Nanobody variants against a tRNA-specific adenosine deaminase

The target is the tRNA-specific adenosine deaminase from Betaproteobacteria: MTRPHDEWAMRLALDQAQNAWLAGEVPVGAVILYQGQVLATGYNRPITTHDPTAHAEIVALRHAAALKSNYRLPDCELFVTLEPCAMCAMALMHARFSRIVYATPDPKTGAAGSVVDLFAQPLLNHHTQIEGGVLADPAARLLRDFFAERRAQARERRALRSGQAAPIPVGEAIELHDGPFEPSKEHP

The starting nanobody, numbered sequentially along its chain: EVQLVESGGGLVQPGGSLRLSCAASGFKFRYYPMSWVRQAPGKGLEWIGRIYGYGVIEYNPSLESLVTISRDNSKNTLYLQMNSLRAEDTATYYCARELLLEGPGKYVIDYWGQGTTVTVSS

Folding the sequences together gives this model.
């Protein structure tokens, strides 16, 4: 059942996903809450870290477990922008999260009902609740936009190779503006 | 490549209203939280609020009754509506893009506009 804070938390997960996009990674983000407050976040980065397990959920889980000095996180909730795959589903159940919320289904690898439902296996899952659909349309759009950009870039690379691509001129780096400073989000 | 250009500043009388705009380019505007920040002459920066790509807004509690933030993702434009202006609202107003840092989950500003100046004076 959607709770009042679910959209707020999924908003944070979608914002984490932007870091993945900027790094050229599939934009998936995750946020872990403890007592209604952010404990840890993570974004998808298996390519840039050369780690096939570096999905957003796993990155966030490792951060939270380190902060708690415990691999079990029984009073924590995890919010992730894409349905967990089988690897992440099992990792999250080993961590004993009380609740997992995802935004959009993953028809290719989703393990919370799309391809298989590991959370519905009572010998594997003793208490972790799982739900989907929170900000599903925004999360699905983010992924579609990313892959559309990837396809456009691939078409440009093919066109450049067939036409003997000219070097792209290297302009001087534009210095970032000297903004007055970075404001603290916690200092109104 | 990333550009944020504020407009709409100027001289306004006490009690008046003003709407600031920020034209964004060089990035996928709809996916980024955006914020307004102001700096009164001789004072530090004051964060006004953040609007998420999906329309949810968080305000500085001390300013919430004085301002309205909005965005139009189809025009890549951020807005700040200010009403019942007072002399203490005289400041340079900046448009900013935010990112959520990994780890503790704190937002930071990674790009700033050049600012637009609002002067509230009779």
């Amino acid at each position: 059942m959607t709770r009042p804070h679910d959209e707020w938390a999924m908003r944070l997960a979608l914002d984490q996903a932007q870091n993945a996009w900027l790094a050229g990674e599939v934009p998936v983000g995750a946020v872990i809450l403890y007592q209604g407050q952010v404990l840890a976040t993570g974004y998808n980065r298996p390519i840039t870290t050369h780690d096939p397990t570096a999905h957003a959920e796993i990155v966030a889980l490792r951060h939270a477990a380190a902060l708690k000095s415990n691999y079990r996180l029984p009073d924590c909730e995890l919010f992730v922008t894409l349905e967990p795959c089988a690897m992440c589903a099992m990792a999250l159940m080993h961590a004993r999260f009380s609740r997992i919320v995802y935004a959009t289904p993953d028809p290719k690898t989703g393990a919370a009902g799309s391809v298989v439902d590991l959370f519905a296996q009572p010998l594997l899952n003793h208490h972790t609740q799982i739900e989907g659909g929170v900000l599903a349309d925004p999360a699905a759009r983010l992924l579609r936009d990313f892959f559309a950009e990837r396809r456009a870039q691939a078409r440009e690379r093919r066109a450049l190779r067939s036409g003997q691509a000219a070097p792209i001129p290297v302009g001087e780096a534009i210095e970032l503006h000297d903004g007055p400073f970075e404001p603290s989000k916690e200092h109104p | 490549e990333v550009q944020l250009v504020e407009s709409g500043g100027g001289l306004v009388q006490p009690g008046g209203s003003l709407r600031l705009s920020c034209a964004a380019s060089g990035f996928k505007f709809r996916y980024y939280p955006m914020s307004w920040v102001r700096q009164a002459p001789g004072k530090g920066l004051e964060w006004i609020g953040r609007i998420y790509g999906y329309g949810v807004i968080e305000y500085n509690p001390s300013l919430e009754s004085l301002v309205t933030i909005s965005r139009d993702n189809s025009k890549n434009t951020l807005y700040l509506q200010m009403n019942s202006l007072r002399a203490e609202d005289t400041a340079t107003y900046y448009c900013a893009r935010e990112l959520l840092l990994e780890g503790p989950g704190k937002y930071v500003i990674d790009y700033w506009g050049q600012g637009t100046t609002v002067t509230v004076s009779s």

Every structure and every effect on binding here is a computational prediction, not a measurement.

Q: If we swap in G to E at position 105, in the binder's CDR3, does it hold the target any differently?

A: Yes, its predicted hold is far weaker. G105 only grazes target V38 and T41, and with glutamate there the binder cannot be placed reliably. The loop may need glycine's flexibility or its lack of a side chain. The starting design remains the incumbent, the best so far.

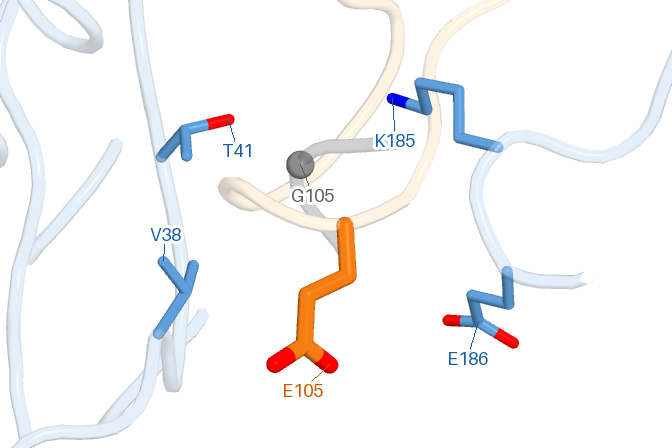
G to E at position 105, laid onto the earlier pose near target V38 and T41, with the old side chain gray, the new one orange and target residues blue. Each close-up shows one of several predicted models, with close polar atoms joined by dashes; the text follows the consensus of the predictions, so the two can differ.

Q: What is the expected affinity change for Y to F at position 54, in CDR2?

A: A large decrease. Binder Y54 rests against target R11, while the phenylalanine variant has no dependable pose. Only a hydroxyl is removed, so a polar tip may matter here, although the contacts show no hydrogen bond to account for it.

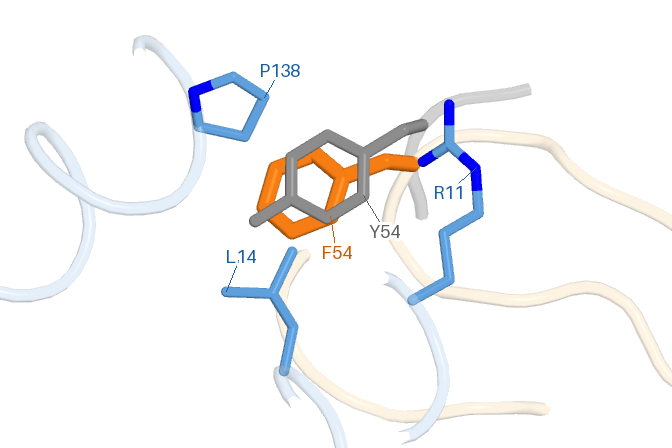
Y to F at position 54, with target R11, L14 and P138.

Q: Could you tell me whether E to P at position 102, in CDR3, tends to improve or spoil binding?

A: It is predicted to spoil it badly. Binder E102 lies against target Q16, G42 and Y43, hydrogen-bonds to the Y43 backbone and forms a salt bridge with R45. With proline, no convincing complex emerges. Proline removes the charge and restricts the backbone, and either could be responsible.

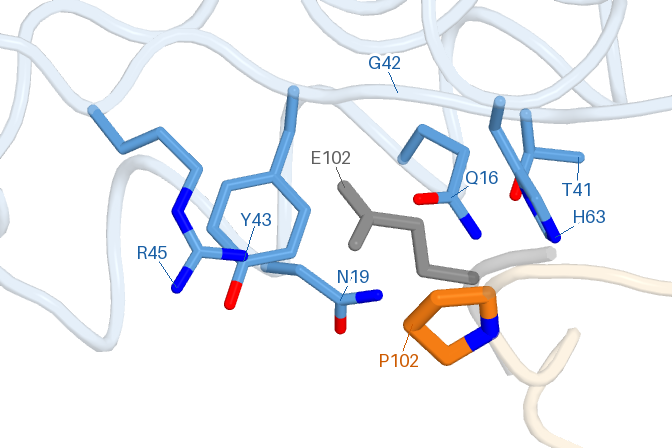
E to P at position 102, with target Q16, G42, Y43 and R45.

Q: With Y to N at position 107, also in CDR3, does the binder's grip change?

A: Yes, the modelled grip is much poorer. Binder Y107 packs against target L12 and D15 and hydrogen-bonds to D15, whereas the variant's placement is uncertain. Asparagine can form hydrogen bonds too, but probably lacks the reach and broad surface this spot needs.

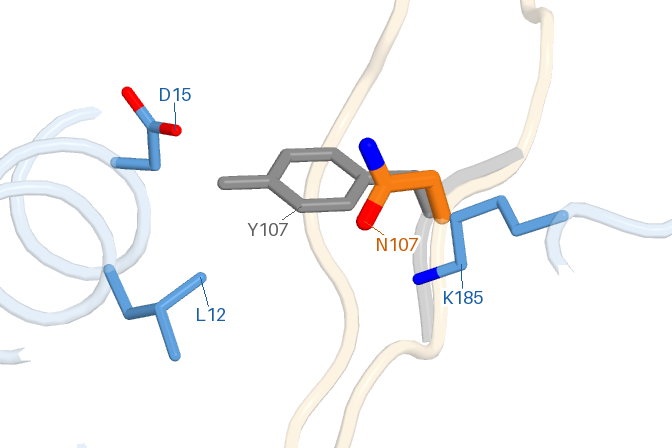
Y to N at position 107, laid onto the earlier pose, with target L12, D15 and K185.

Q: What should we expect of affinity after Y to F at position 32, in CDR1?

A: A predicted increase. Binder Y32 hardly meets target Q18 and L22, but F32 settles against both as the pose shifts. Without its hydroxyl, the ring plausibly sits more comfortably beside the leucine and the glutamine's carbon chain. This edit is carried forward in the new incumbent.

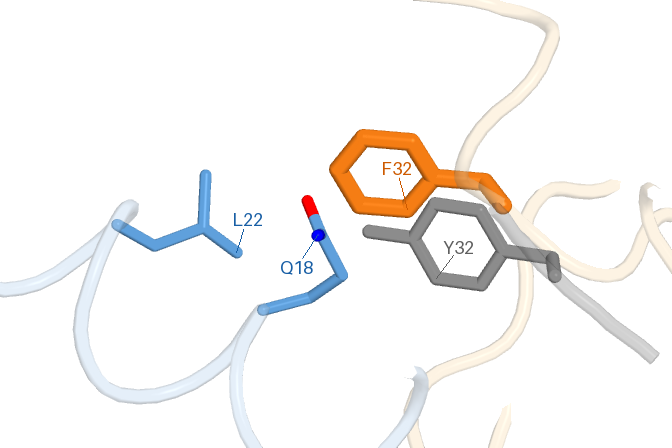
Y to F at position 32, with target Q18 and L22.

Q: Would you say G to L at position 105 tends to help or harm binding?

A: It is computed to harm it greatly. In the incumbent, G105 just brushes target T41, and with leucine no trustworthy pose is found. A hydrophobic side chain fares as poorly as the acidic one, which suggests that charge alone is not the difficulty.

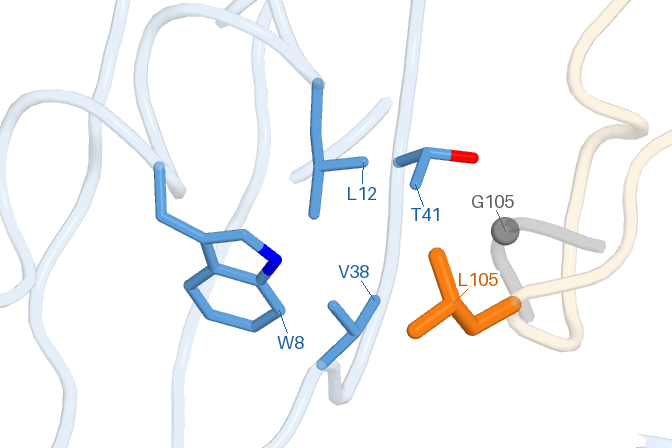
G to L at position 105, with target W8, L12, V38 and T41.

Q: If we make the edit Y to D at position 52, in CDR2, does the binder hold on any differently?

A: Yes, it is predicted to hold on far better. Binder Y52 makes only glancing contact with target D15, while D52 forms a salt bridge with target R11. The pose shifts, bringing binder Y54 against target L14 and P138, and binder V56 against R11. The gain likely reflects both the charge pairing and a closer seating of CDR2. The incumbent now carries F32 and D52.

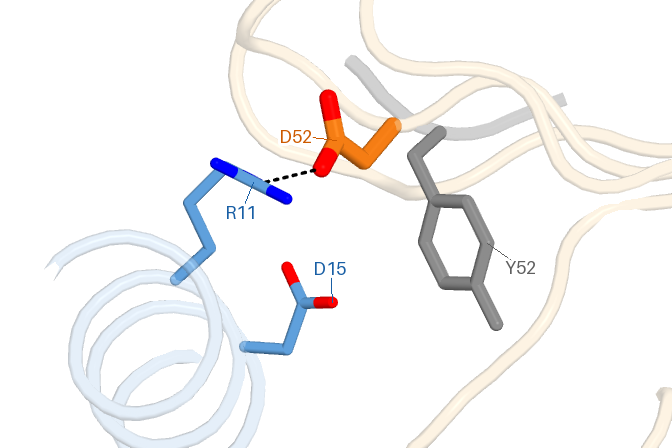
Y to D at position 52, with target R11 and D15.

Q: What affinity change is expected for K to T at position 28, in CDR1?

A: None to speak of. Binder K28 leans on target W21, and in a shifted pose the shorter threonine only skims W21 and E149. The lysine's packing seems to contribute little, and the incumbent keeps K28.

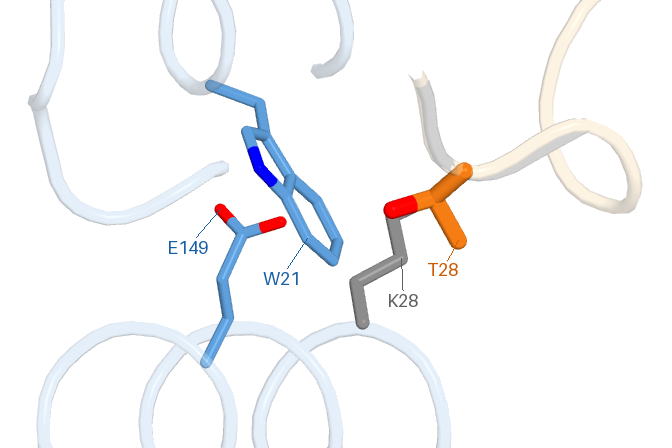
K to T at position 28, with the old binder laid onto the new pose beside target W21 and E149.

Q: Can you say whether E to D at position 102 tends to improve or spoil binding?

A: It tends to spoil it, by prediction. The incumbent's E102 packs against target G42, Y43, V59 and H63, hydrogen-bonds to H63 and the Y43 backbone, and pairs with R45. In a shifted pose, D102 retains the salt bridge and Y43 packing but trades the rest for a hydrogen bond to target T41, while binder L100 picks up target Q16. Aspartate has the same charge and is one carbon shorter, so reach appears to matter.

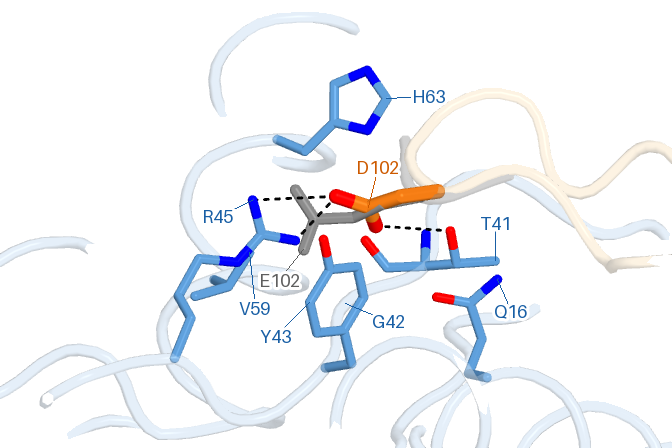
E to D at position 102, with target T41, Y43, R45, V59 and H63.

Q: Does swapping in G to R at position 105 alter the binder's hold?

A: Yes, the computed hold weakens. Where glycine lightly touches target V38 and T41, arginine packs against L12 and V38. The pose moves and binder L100 meets target Q16, but binder E102 loses its packing with target V59 and its hydrogen bond to H63. The added contacts may come at the cost of more useful ones along the loop.

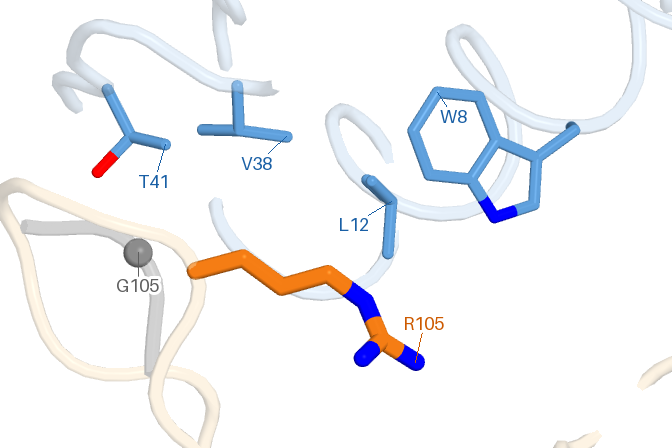
G to R at position 105, with target W8, L12, V38 and T41.

Q: What is the expected effect on affinity of K to F at position 28?

A: Essentially none. Like lysine, F28 lies against target W21, and it also reaches D145 as the pose adjusts. An aromatic ring beside a tryptophan can be favorable, yet lysine, threonine and phenylalanine all fare alike, suggesting a tolerant position. The incumbent is unchanged.

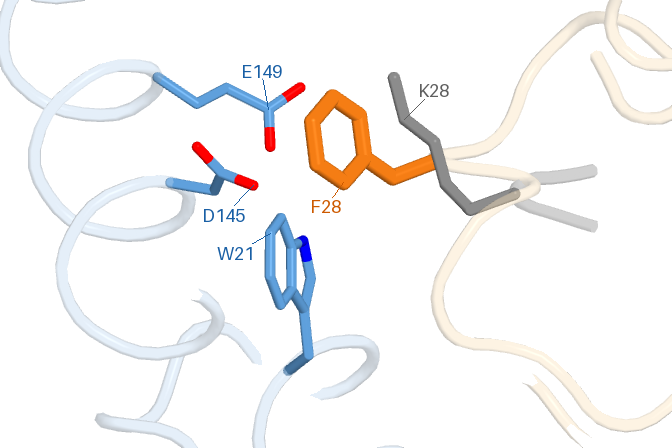
K to F at position 28, with target W21, D145 and E149.

Q: Could you tell me whether E to G at position 102 tends to strengthen or weaken binding?

A: It is modelled to weaken it. Glycine gives up the salt bridge to target R45 and the glutamate's hydrogen bonds, leaving faint contact with target Q16, N19, T41 and Y43. As the pose shifts, binder L101 loses its backbone hydrogen bond to T41, and binder Y107 its packing against target D15. The glutamate may therefore help position the rest of CDR3.

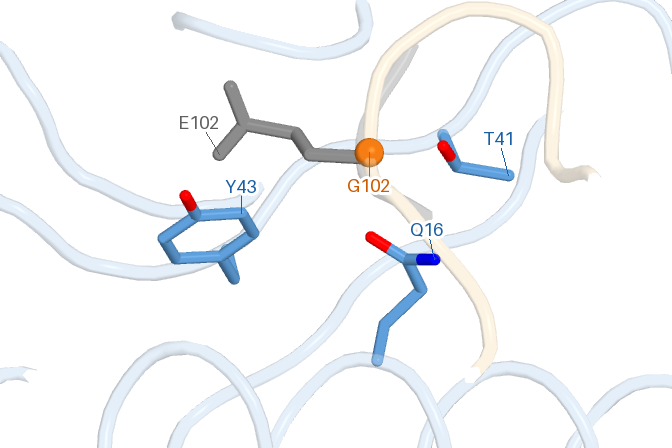
E to G at position 102, with the old binder laid onto the new pose near target Q16, T41 and Y43.

Q: If we try G to S at position 105, does the binder grip the target any differently?

A: Yes, it is predicted to lose some grip. Serine turns glycine's light touch on target V38 into packing, and the pose shifts. Binder R30 and Y31 gain contacts with target R141, as does binder L100 with target Q16. However, binder L101 loses its backbone bond to target T41, and binder E102 comes away from target G42 and V59. Even a small side chain seems to unsettle this loop.

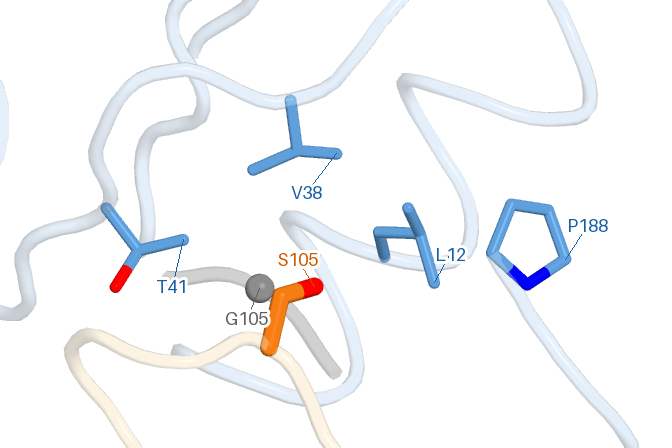
G to S at position 105, with target L12, V38, T41 and P188.

Q: What is the expected affinity change for R to N at position 97, at the base of CDR3?

A: A steep decrease. Binder R97 scarcely reaches target L22, and N97 has no lasting target contact. The shifted pose costs binder E102 its hydrogen bond to target H63 but adds other contacts, including a salt bridge from binder R50 to target D15. These changes do not explain so large a drop; perhaps the arginine supports the loop's shape.

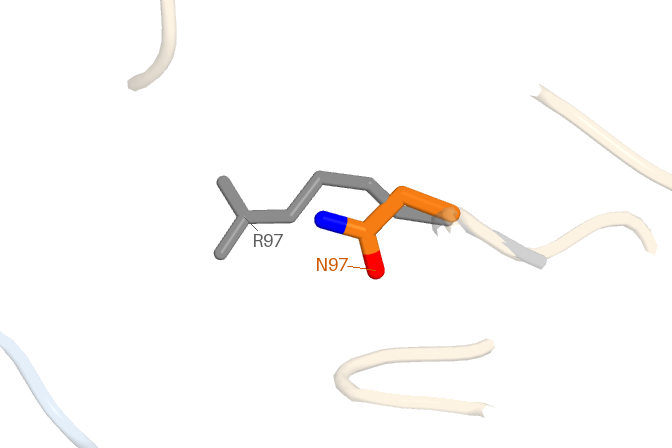
R to N at position 97, with the old binder laid onto the new pose and no target residue near enough to draw.

Q: Would you tell me whether E to N at position 102 tends to improve or spoil binding?

A: The prediction is that it spoils it. In an altered pose, N102 hydrogen-bonds to target T41 and the G42 backbone and still packs against Y43. It lacks glutamate's links to target R45, V59 and H63, and binder L101 loses its backbone bond to T41. A short, neutral amide apparently cannot replace the longer acid.

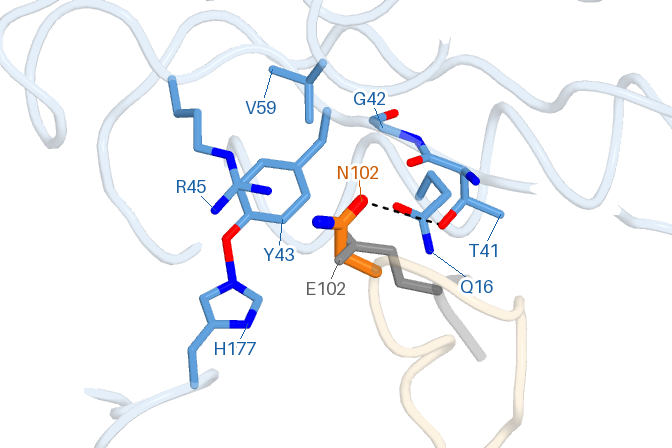
E to N at position 102, with target T41, G42, Y43, R45 and V59.

Q: With D52 now in the incumbent, does G to L at position 105 change the binder's hold?

A: Yes, the predicted hold is again far weaker. This round yields a pose, a shifted one, in which leucine packs against target L12, V38 and P188 where glycine merely brushed V38 and T41. Contacts appear elsewhere too, including with target R141, but binder L101 loses its bond to T41, and binder E102 loses its packing with target V59 and its bond to H63. Extra contact seems a poor exchange for disturbing this stretch of CDR3.

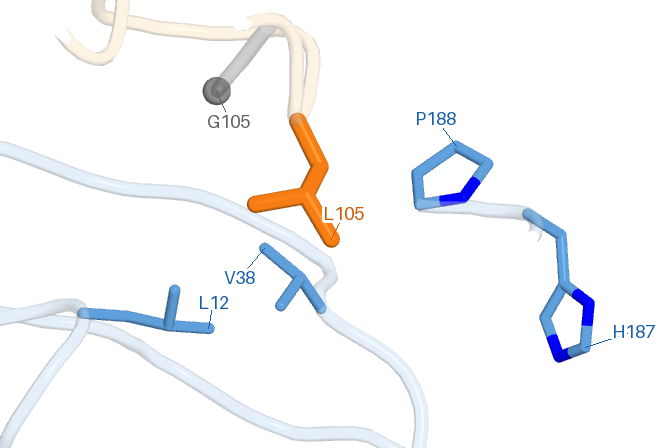
G to L at position 105, with the old binder laid onto the new pose near target L12, V38 and P188.

Q: How is affinity expected to respond to D to W at position 52?

A: With a large decrease. Binder W52 hydrogen-bonds to target D15, but the aspartate's salt bridge to target R11 is gone. Both tyrosine and tryptophan trail aspartate by a wide margin, which suggests that this site prefers a small acid to a bulky ring.

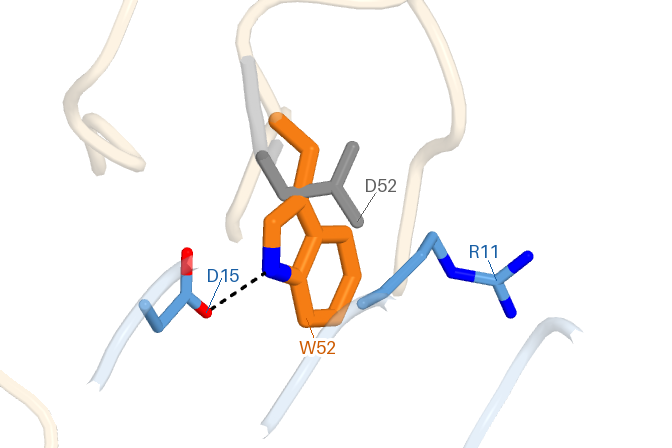
D to W at position 52, with target R11 and D15.

Q: Can you tell me whether Y to Q at position 54 tends to help or harm binding?

A: It is predicted to help. Binder Y54 packs against target R11, L14 and P138, and Q54 keeps only R11 and P138. The pose also shifts, putting binder D52 near the like-charged target D15, so the contacts do not explain the gain. A preference for a polar tip would fit glutamine, tyrosine and phenylalanine alike, though phenylalanine was tried in the starting design. The edit is kept.

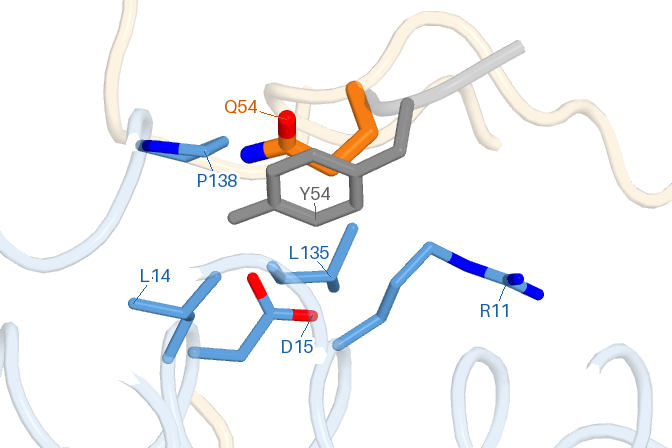
Y to Q at position 54, with target R11, L14, D15 and P138.

The best design overall combines Y to F at position 32, Y to D at position 52 and Y to Q at position 54. It is predicted to bind far better than the start, with a confidently modelled interface.

Its sequence is: EVQLVESGGGLVQPGGSLRLSCAASGFKFRYFPMSWVRQAPGKGLEWIGRIDGQGVIEYNPSLESLVTISRDNSKNTLYLQMNSLRAEDTATYYCARELLLEGPGKYVIDYWGQGTTVTVSS

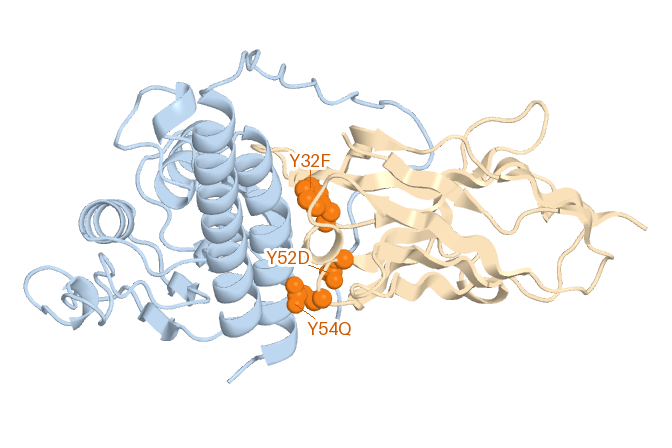
The whole final complex, with the target pale blue, the binder pale orange and the side chains that differ from the start as orange spheres.

What, then, does this target want from a binder? In CDR3, the predictions favor glutamate at position 102, with the charge to pair with target R45 and the length to reach V59 and H63. Beside it, the backbone of binder L100, L101 and G103 hydrogen-bonds to target Q16, N19 and T41. They also favor tyrosine at 107 against target L12 and D15, along with glycine at 105 and arginine at 97, although those two hardly touch the target.

In CDR2, the predictions favor a small acid at 52 facing target R11, and glutamine at 54. In CDR1, they favor phenylalanine at 32 against target Q18 and L22. Binder Y31 sits against target W21, R141, L142 and D145 but is never varied, while position 28 accepts each residue tried.

The predictions argue against large aromatics at 52, phenylalanine at 54, asparagine at 97 or 107, shortening or neutralizing E102, and adding a side chain at 105, even one that makes new contacts.